Editing a nanobody against plastocyanin

The target is plastocyanin: MDETLSKDHEVLIEDFEFKPATLQISVGDTVTWINMDSAAHTATSSDEGFDSGSLSKGESFSFTFEEEGIFGYICTFHPYMEGEITVEA

Starting nanobody, numbered sequentially along the chain: QVQLQESGGGLVQPGGSLRLSCTASESILKFNNMGWYRQISGKERELVARIDVITDDADYSDSVKGRFTITRDNTKNTVYLQMNSLKRGDTAVYYCNARTTELLRRTDIWGQGTQVTVSS

Backbone model:
Amino acid sequence: MDETLSKDHEVLIEDFEFKPATLQISVGDTVTWINMDSAAHTATSSDEGFDSGSLSKGESFSFTFEEEGIFGYICTFHPYMEGEITVEA
Amino acid sequence: QVQLQESGGGLVQPGGSLRLSCTASESILKFNNMGWYRQISGKERELVARIDVITDDADYSDSVKGRFTITRDNTKNTVYLQMNSLKRGDTAVYYCNARTTELLRRTDIWGQGTQVTVSS
């Protein structure tokens, strides 16, 4: 099924936080995480299969969400850093 | 209730150095990270430096990188900001912050601030 209109969203990783920490998107949308901190970070969801790996300052990771749901994730270096993507049809 | 006490502010000449201290009334290991912010007169409070209390990972604003160093001493429940090569633009009230985040809820504790003035 080809979706011809999708949107790109950004999450900044800054000040040891995901900004925004919660984000609502539509199925087919892409989220790009960009690390603004000097410390390395990840965006990692253990249950749903996305993992940026280590992002150095200025590096980014993109993931396209193809299913409805609520997807929690963390930075594995700083597990108190939590984020959540809500994907709606 | 944890309290944060800053000290070490004062008047210094351009090019000089100061070390700020922030002492918590309890163990700093209760927090996820601690940091220093500053408020330059007429501007919003801005991040200067932040340190993870477990990993020692630190982050600095671009305006202070290479000149300021944040460190911690867990045995003294204290976080330090070593400020070298001070410029007139570093004049501000410096605030200590301690942060905990649980289940997407962020809690911040702030100190009262200490004045740093860079002037000849």

All structures and binding outcomes here are computed predictions, not laboratory measurements.

Q: What does N33D/R50N/T101V/R106V do to the starting nanobody?

A: Predicted affinity decreases sharply. In the starting design, binder R50 and R106 form salt bridges with target D15 and E17, respectively. Binder N33 hydrogen-bonds to target Y80, which binder T101 only grazes. The variant cannot be placed reliably, but removing two positive charges and adding a negative one probably suits this acidic surface poorly.

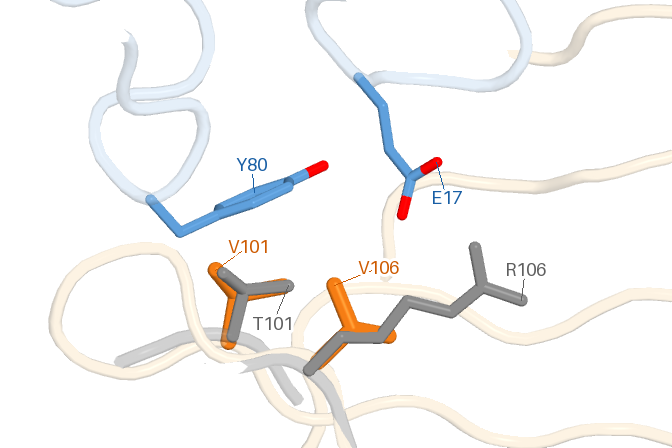
R106V and T101V are laid onto the earlier pose, with old side chains gray, new ones orange, and target E17 and Y80 blue. These views use one predicted model apiece and draw its polar contacts as dashes; the description keeps to bonds found in a majority of the models.

Q: How does N32M/R50K/L103K fare?

A: It brings a large decrease in predicted affinity and leaves the binding geometry uncertain. Binder N32 originally rests against target Y80, while binder L103 brushes target E82. Lysine keeps the charge of binder R50 but lacks its flat guanidinium group, which may matter for pairing with target D15 while lying against target F16.

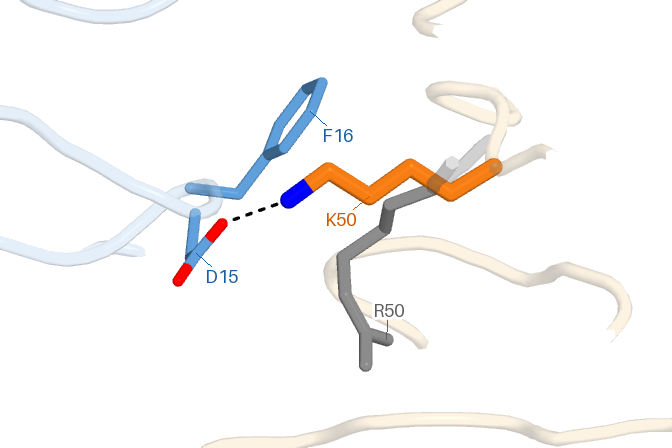
R50K is shown with target D15 and F16.

Q: What follows from N32H/N33H/R99L?

A: Predicted affinity decreases greatly, and no dependable complex emerges. Leucine cannot reproduce binder R99's salt bridges to target D15 and E17, or its hydrogen bond to the D15 backbone. The histidines also replace two asparagines that meet target Y80, so the cause may be shared.

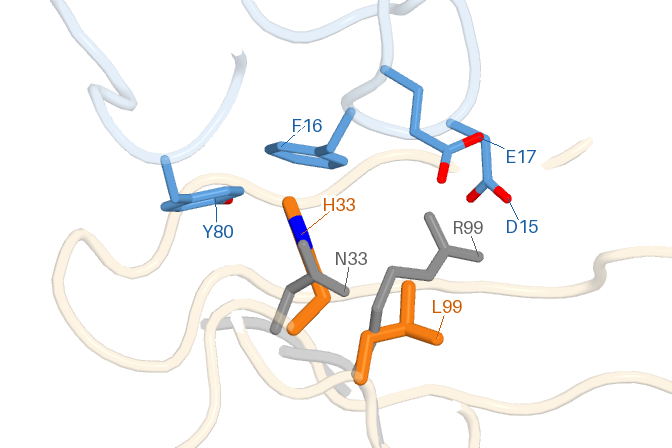
R99L and N33H are overlaid on the earlier pose beside target D15, F16, E17 and Y80.

Q: What about T100V alone?

A: Predicted affinity is essentially unchanged, and the starting design remains the current lead. This CDR3 edit swaps a hydroxyl for a methyl group, and neither side chain makes lasting contact with the target.

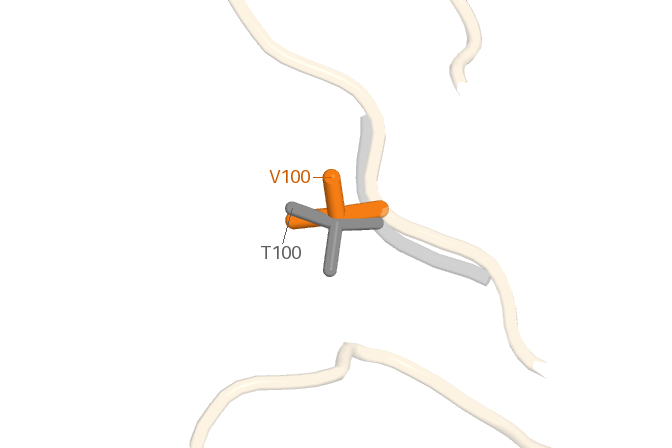
T100V is shown with no target residue near enough to draw.

Q: And N33Y alone?

A: A steep decrease in predicted affinity results. Binder N33, in CDR1, hydrogen-bonds to target Y80. The variant's contacts are unresolved, but a tyrosine ring may simply be too large for that space.

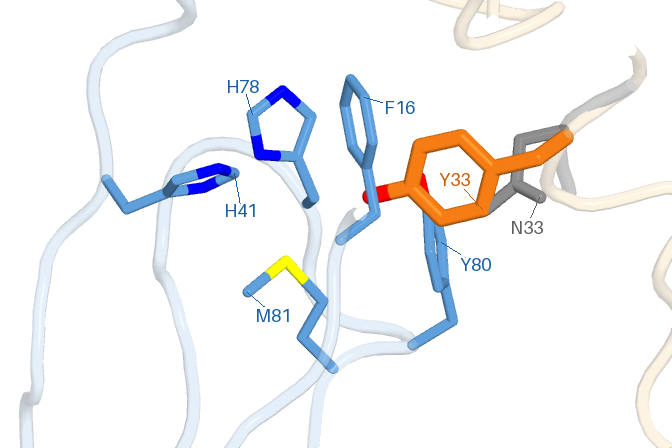
N33Y is set on the earlier pose among target F16, H41, H78, Y80 and M81.

Q: What happens with N32G/T101V/L104T/R106Y?

A: Predicted affinity decreases markedly. In the current lead, binder L104 lies against target E82 and G83, binder R106 pairs with target E17, and binder N32 and T101 sit by target Y80. With no trustworthy model of the new complex, lost charge and reduced packing are plausible explanations only.

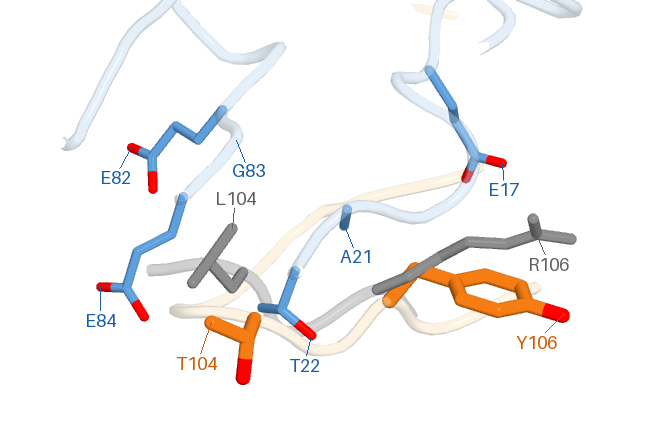
L104T and R106Y are placed on the earlier pose near target E17, A21, T22 and E82 to E84.

Q: How does N32G/D52K/L104I compare with the current lead?

A: There is a large decrease in predicted affinity, with no settled binding position. Binder D52, in CDR2, touches target H78 and hydrogen-bonds to target Y80, and lysine is longer and oppositely charged. The step also removes the binder's side chain at 32 and shifts the branching at 104, so no edit can be singled out.

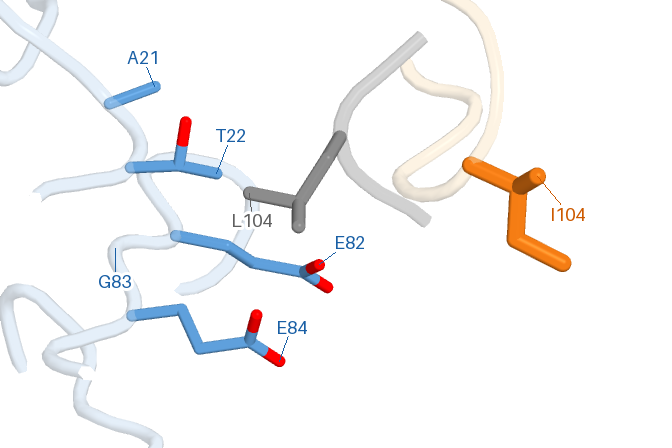
L104I is superimposed on the earlier pose with target A21, T22 and E82 to E84.

Q: What is the effect of N33T/R50W/D52S/A58L?

A: Predicted affinity decreases heavily. Tryptophan cannot keep binder R50's salt bridge to target D15. Binder N33 and D52, both hydrogen-bonded to target Y80, are replaced too, and binder position 58 gains bulk near target S38 and A39. The variant's placement is too uncertain to separate these effects.

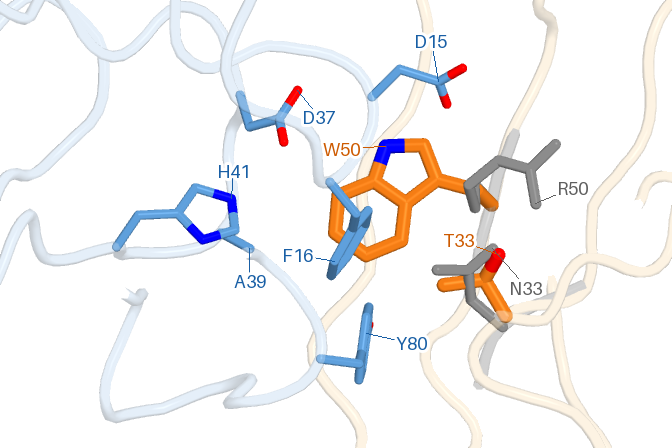
R50W and N33T are drawn on the earlier pose with target residues including D15, F16 and Y80.

Q: What does the single edit D59N do?

A: Predicted affinity increases, and this variant becomes the current lead. Binder D59, in CDR2, hydrogen-bonds to target S38 but sits close to target D37, another negative charge. Asparagine is similar in shape yet neutral and able to donate hydrogen bonds. It keeps a bond to the target's S38 backbone, adds one to D37 and touches F16. Turning a repulsion into a hydrogen bond probably explains the gain.

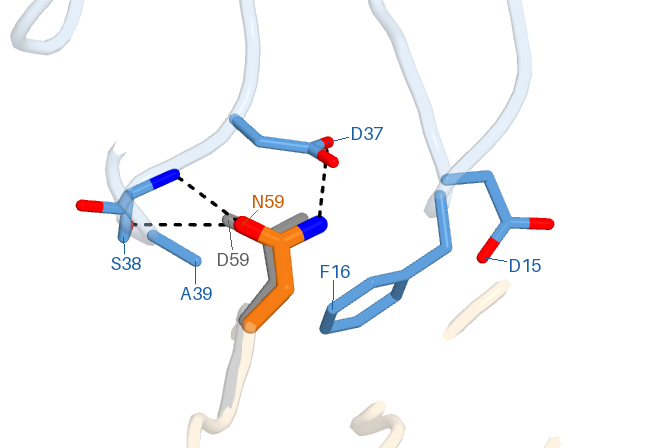
D59N is shown with target D15, F16, D37, S38 and A39.

Q: With N59 in place, what comes of N33T/A58D/L103D/L104F?

A: The step increases predicted affinity, and all four edits carry forward. Binder L104 covers target E82 and G83, whereas the broader phenylalanine also reaches target A21, T22 and E84. Binder T33 trades the hydrogen bond to target Y80 for packing against target F16 and Y80. Binder D103 bonds through its backbone to target E82, despite their like charges, and binder D58 makes only glancing contact.

Elsewhere, binder L47 now meets target D15, while binder D52 and N59 lose their packing against target H78 and F16, respectively. The phenylalanine's wider reach may contribute to the gain, but this step does not isolate it.

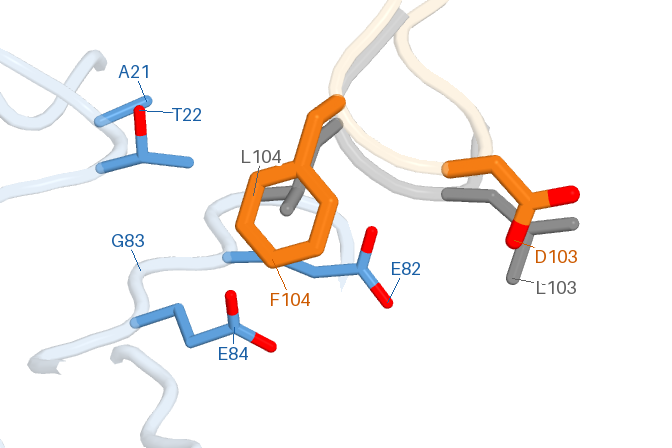
L104F and L103D appear beside target A21, T22 and E82 to E84.

Q: How does the current lead respond to D52E/D57F/D58K/D103S?

A: Its predicted affinity decreases sharply, and the complex becomes ill-defined. Phenylalanine cannot supply binder D57's hydrogen bond to target H78, and lengthening binder D52 may disturb its bond to target Y80. The edits at binder 58 and 103 change the charge near target A39 and E82, with unknown effect.

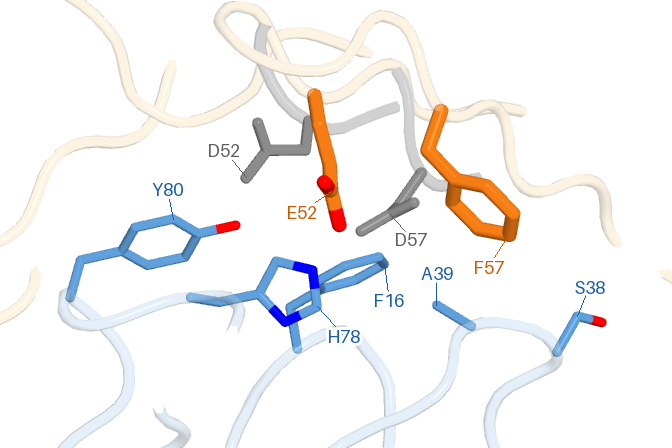
D57F and D52E are shown with target F16, S38, A39, H78 and Y80.

Q: What results from T33S/R50N/D52V/D57L?

A: Predicted affinity decreases by a wide margin. Binder R50, D52 and D57 make polar contacts with target D15, Y80 and H78, respectively, and T33S removes a methyl group beside target F16 and Y80. No reliable arrangement is found, but giving up a salt bridge and hydrogen-bonding groups together is a likely cause.

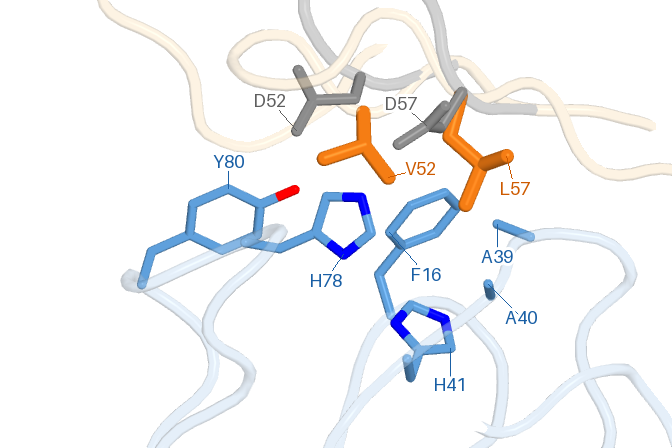
D52V and D57L are laid over the earlier pose near target residues including F16, H78 and Y80.

Q: Where does R50V/D52Y/D58N/D103P take the design?

A: To a large decrease in predicted affinity, with the new contacts undetermined. Valine cannot pair with target D15 as binder R50 does, and tyrosine at binder 52 may crowd target Y80. Proline could distort the binder backbone that bonds to target E82, while D58N alters only a marginal contact.

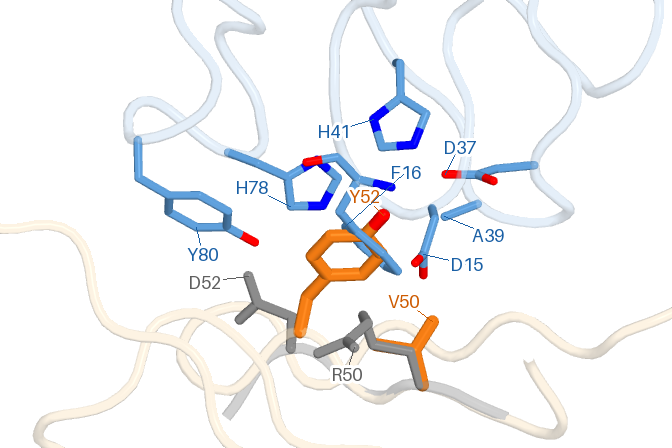
D52Y and R50V are mapped onto the earlier pose with target residues including D15, F16, H78 and Y80.

Q: What does K30R/I54L/D56G change?

A: Predicted affinity increases, making this the current lead. None of these CDR1 and CDR2 positions steadily touches the target, before or after. Binder D52 regains its packing against target H78, and binder D58 now shares a backbone-to-backbone hydrogen bond with target A39. CDR2 may settle differently, but direct contacts of the edited residues do not explain the gain.

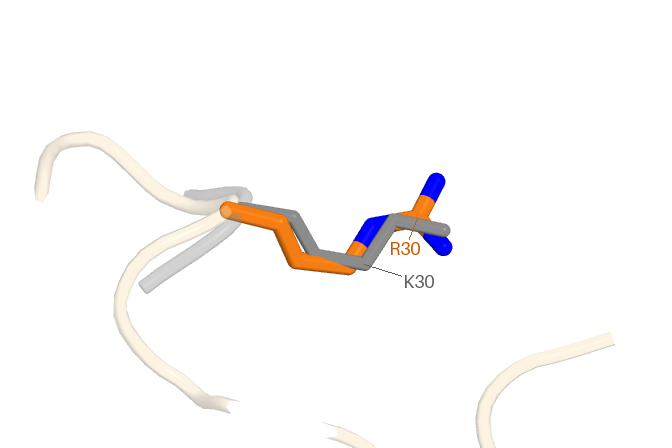
K30R is shown without target residues, as none lies close enough.

Q: How does M34V/D58A/N59D/F104L turn out?

A: Predicted affinity decreases greatly. Three of these edits restore starting residues. Binder D59 again faces the like charge of target D37, binder L104 no longer reaches target A21 and T22, and binder A58 lacks the backbone bond to target A39. Binder D52 also loses its packing against target H78, while binder position 34 makes no steady contact either way. The result fits the earlier benefit of D59N, though each edit's share is unknown.

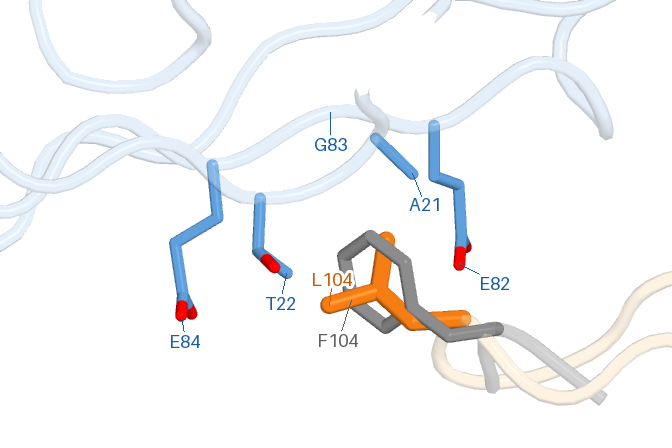
F104L is shown with target A21, T22 and E82 to E84.

Q: What happens with N32Y/D57R/D58A?

A: A large decrease in predicted affinity follows, and the current lead stands. Arginine replaces binder D57, which lies against target F16 and hydrogen-bonds to target H78, with a longer, positive side chain. N32Y adds bulk by target Y80, and D58A alters the residue whose backbone bonds to target A39. Crowding is plausible, but the variant has no clear fit to confirm it.

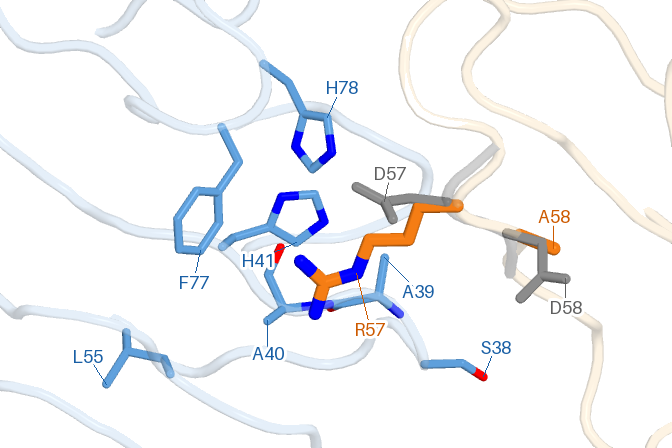
D57R and D58A are overlaid on the earlier pose near target residues including S38, A39, F77 and H78.

The best design carries K30R/N33T/I54L/D56G/A58D/D59N/L103D/L104F, with a confidently modelled interface and a large increase in predicted affinity over the start.

Its sequence is: QVQLQESGGGLVQPGGSLRLSCTASESILRFNTMGWYRQISGKERELVARIDVLTGDDNYSDSVKGRFTITRDNTKNTVYLQMNSLKRGDTAVYYCNARTTEDFRRTDIWGQGTQVTVSS

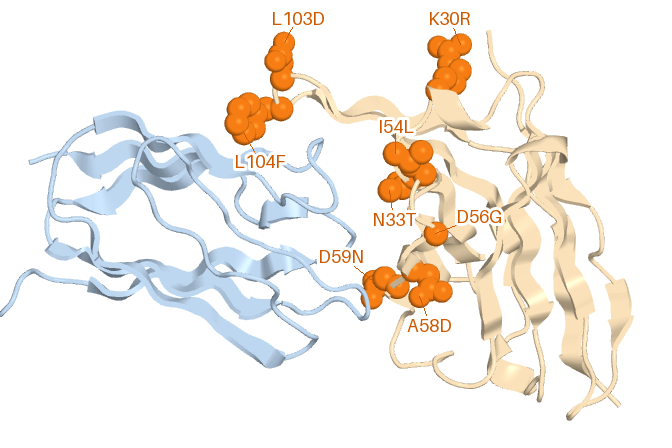
The whole final complex is shown with the target pale blue, the binder pale orange and side chains that differ from the start as orange spheres.

Against this target, the predictions favor arginines at binder positions 50, 99 and 106, facing target D15 and E17. They favor compact side chains around target F16, H78 and Y80: binder N32 and T33 for packing, and D52 and D57 for hydrogen bonds. They also favor a neutral amide at binder 59 beside target D37, and a broad aromatic ring at binder 104 across target A21, T22 and E82 to E84.

Single edits argue most clearly against an aspartate at binder 59 and a tyrosine at binder 33. The other preferences rest on combined edits, which suggest that predicted affinity is best protected by keeping the arginines and avoiding bulky, nonpolar or positive replacements at binder 52 and 57.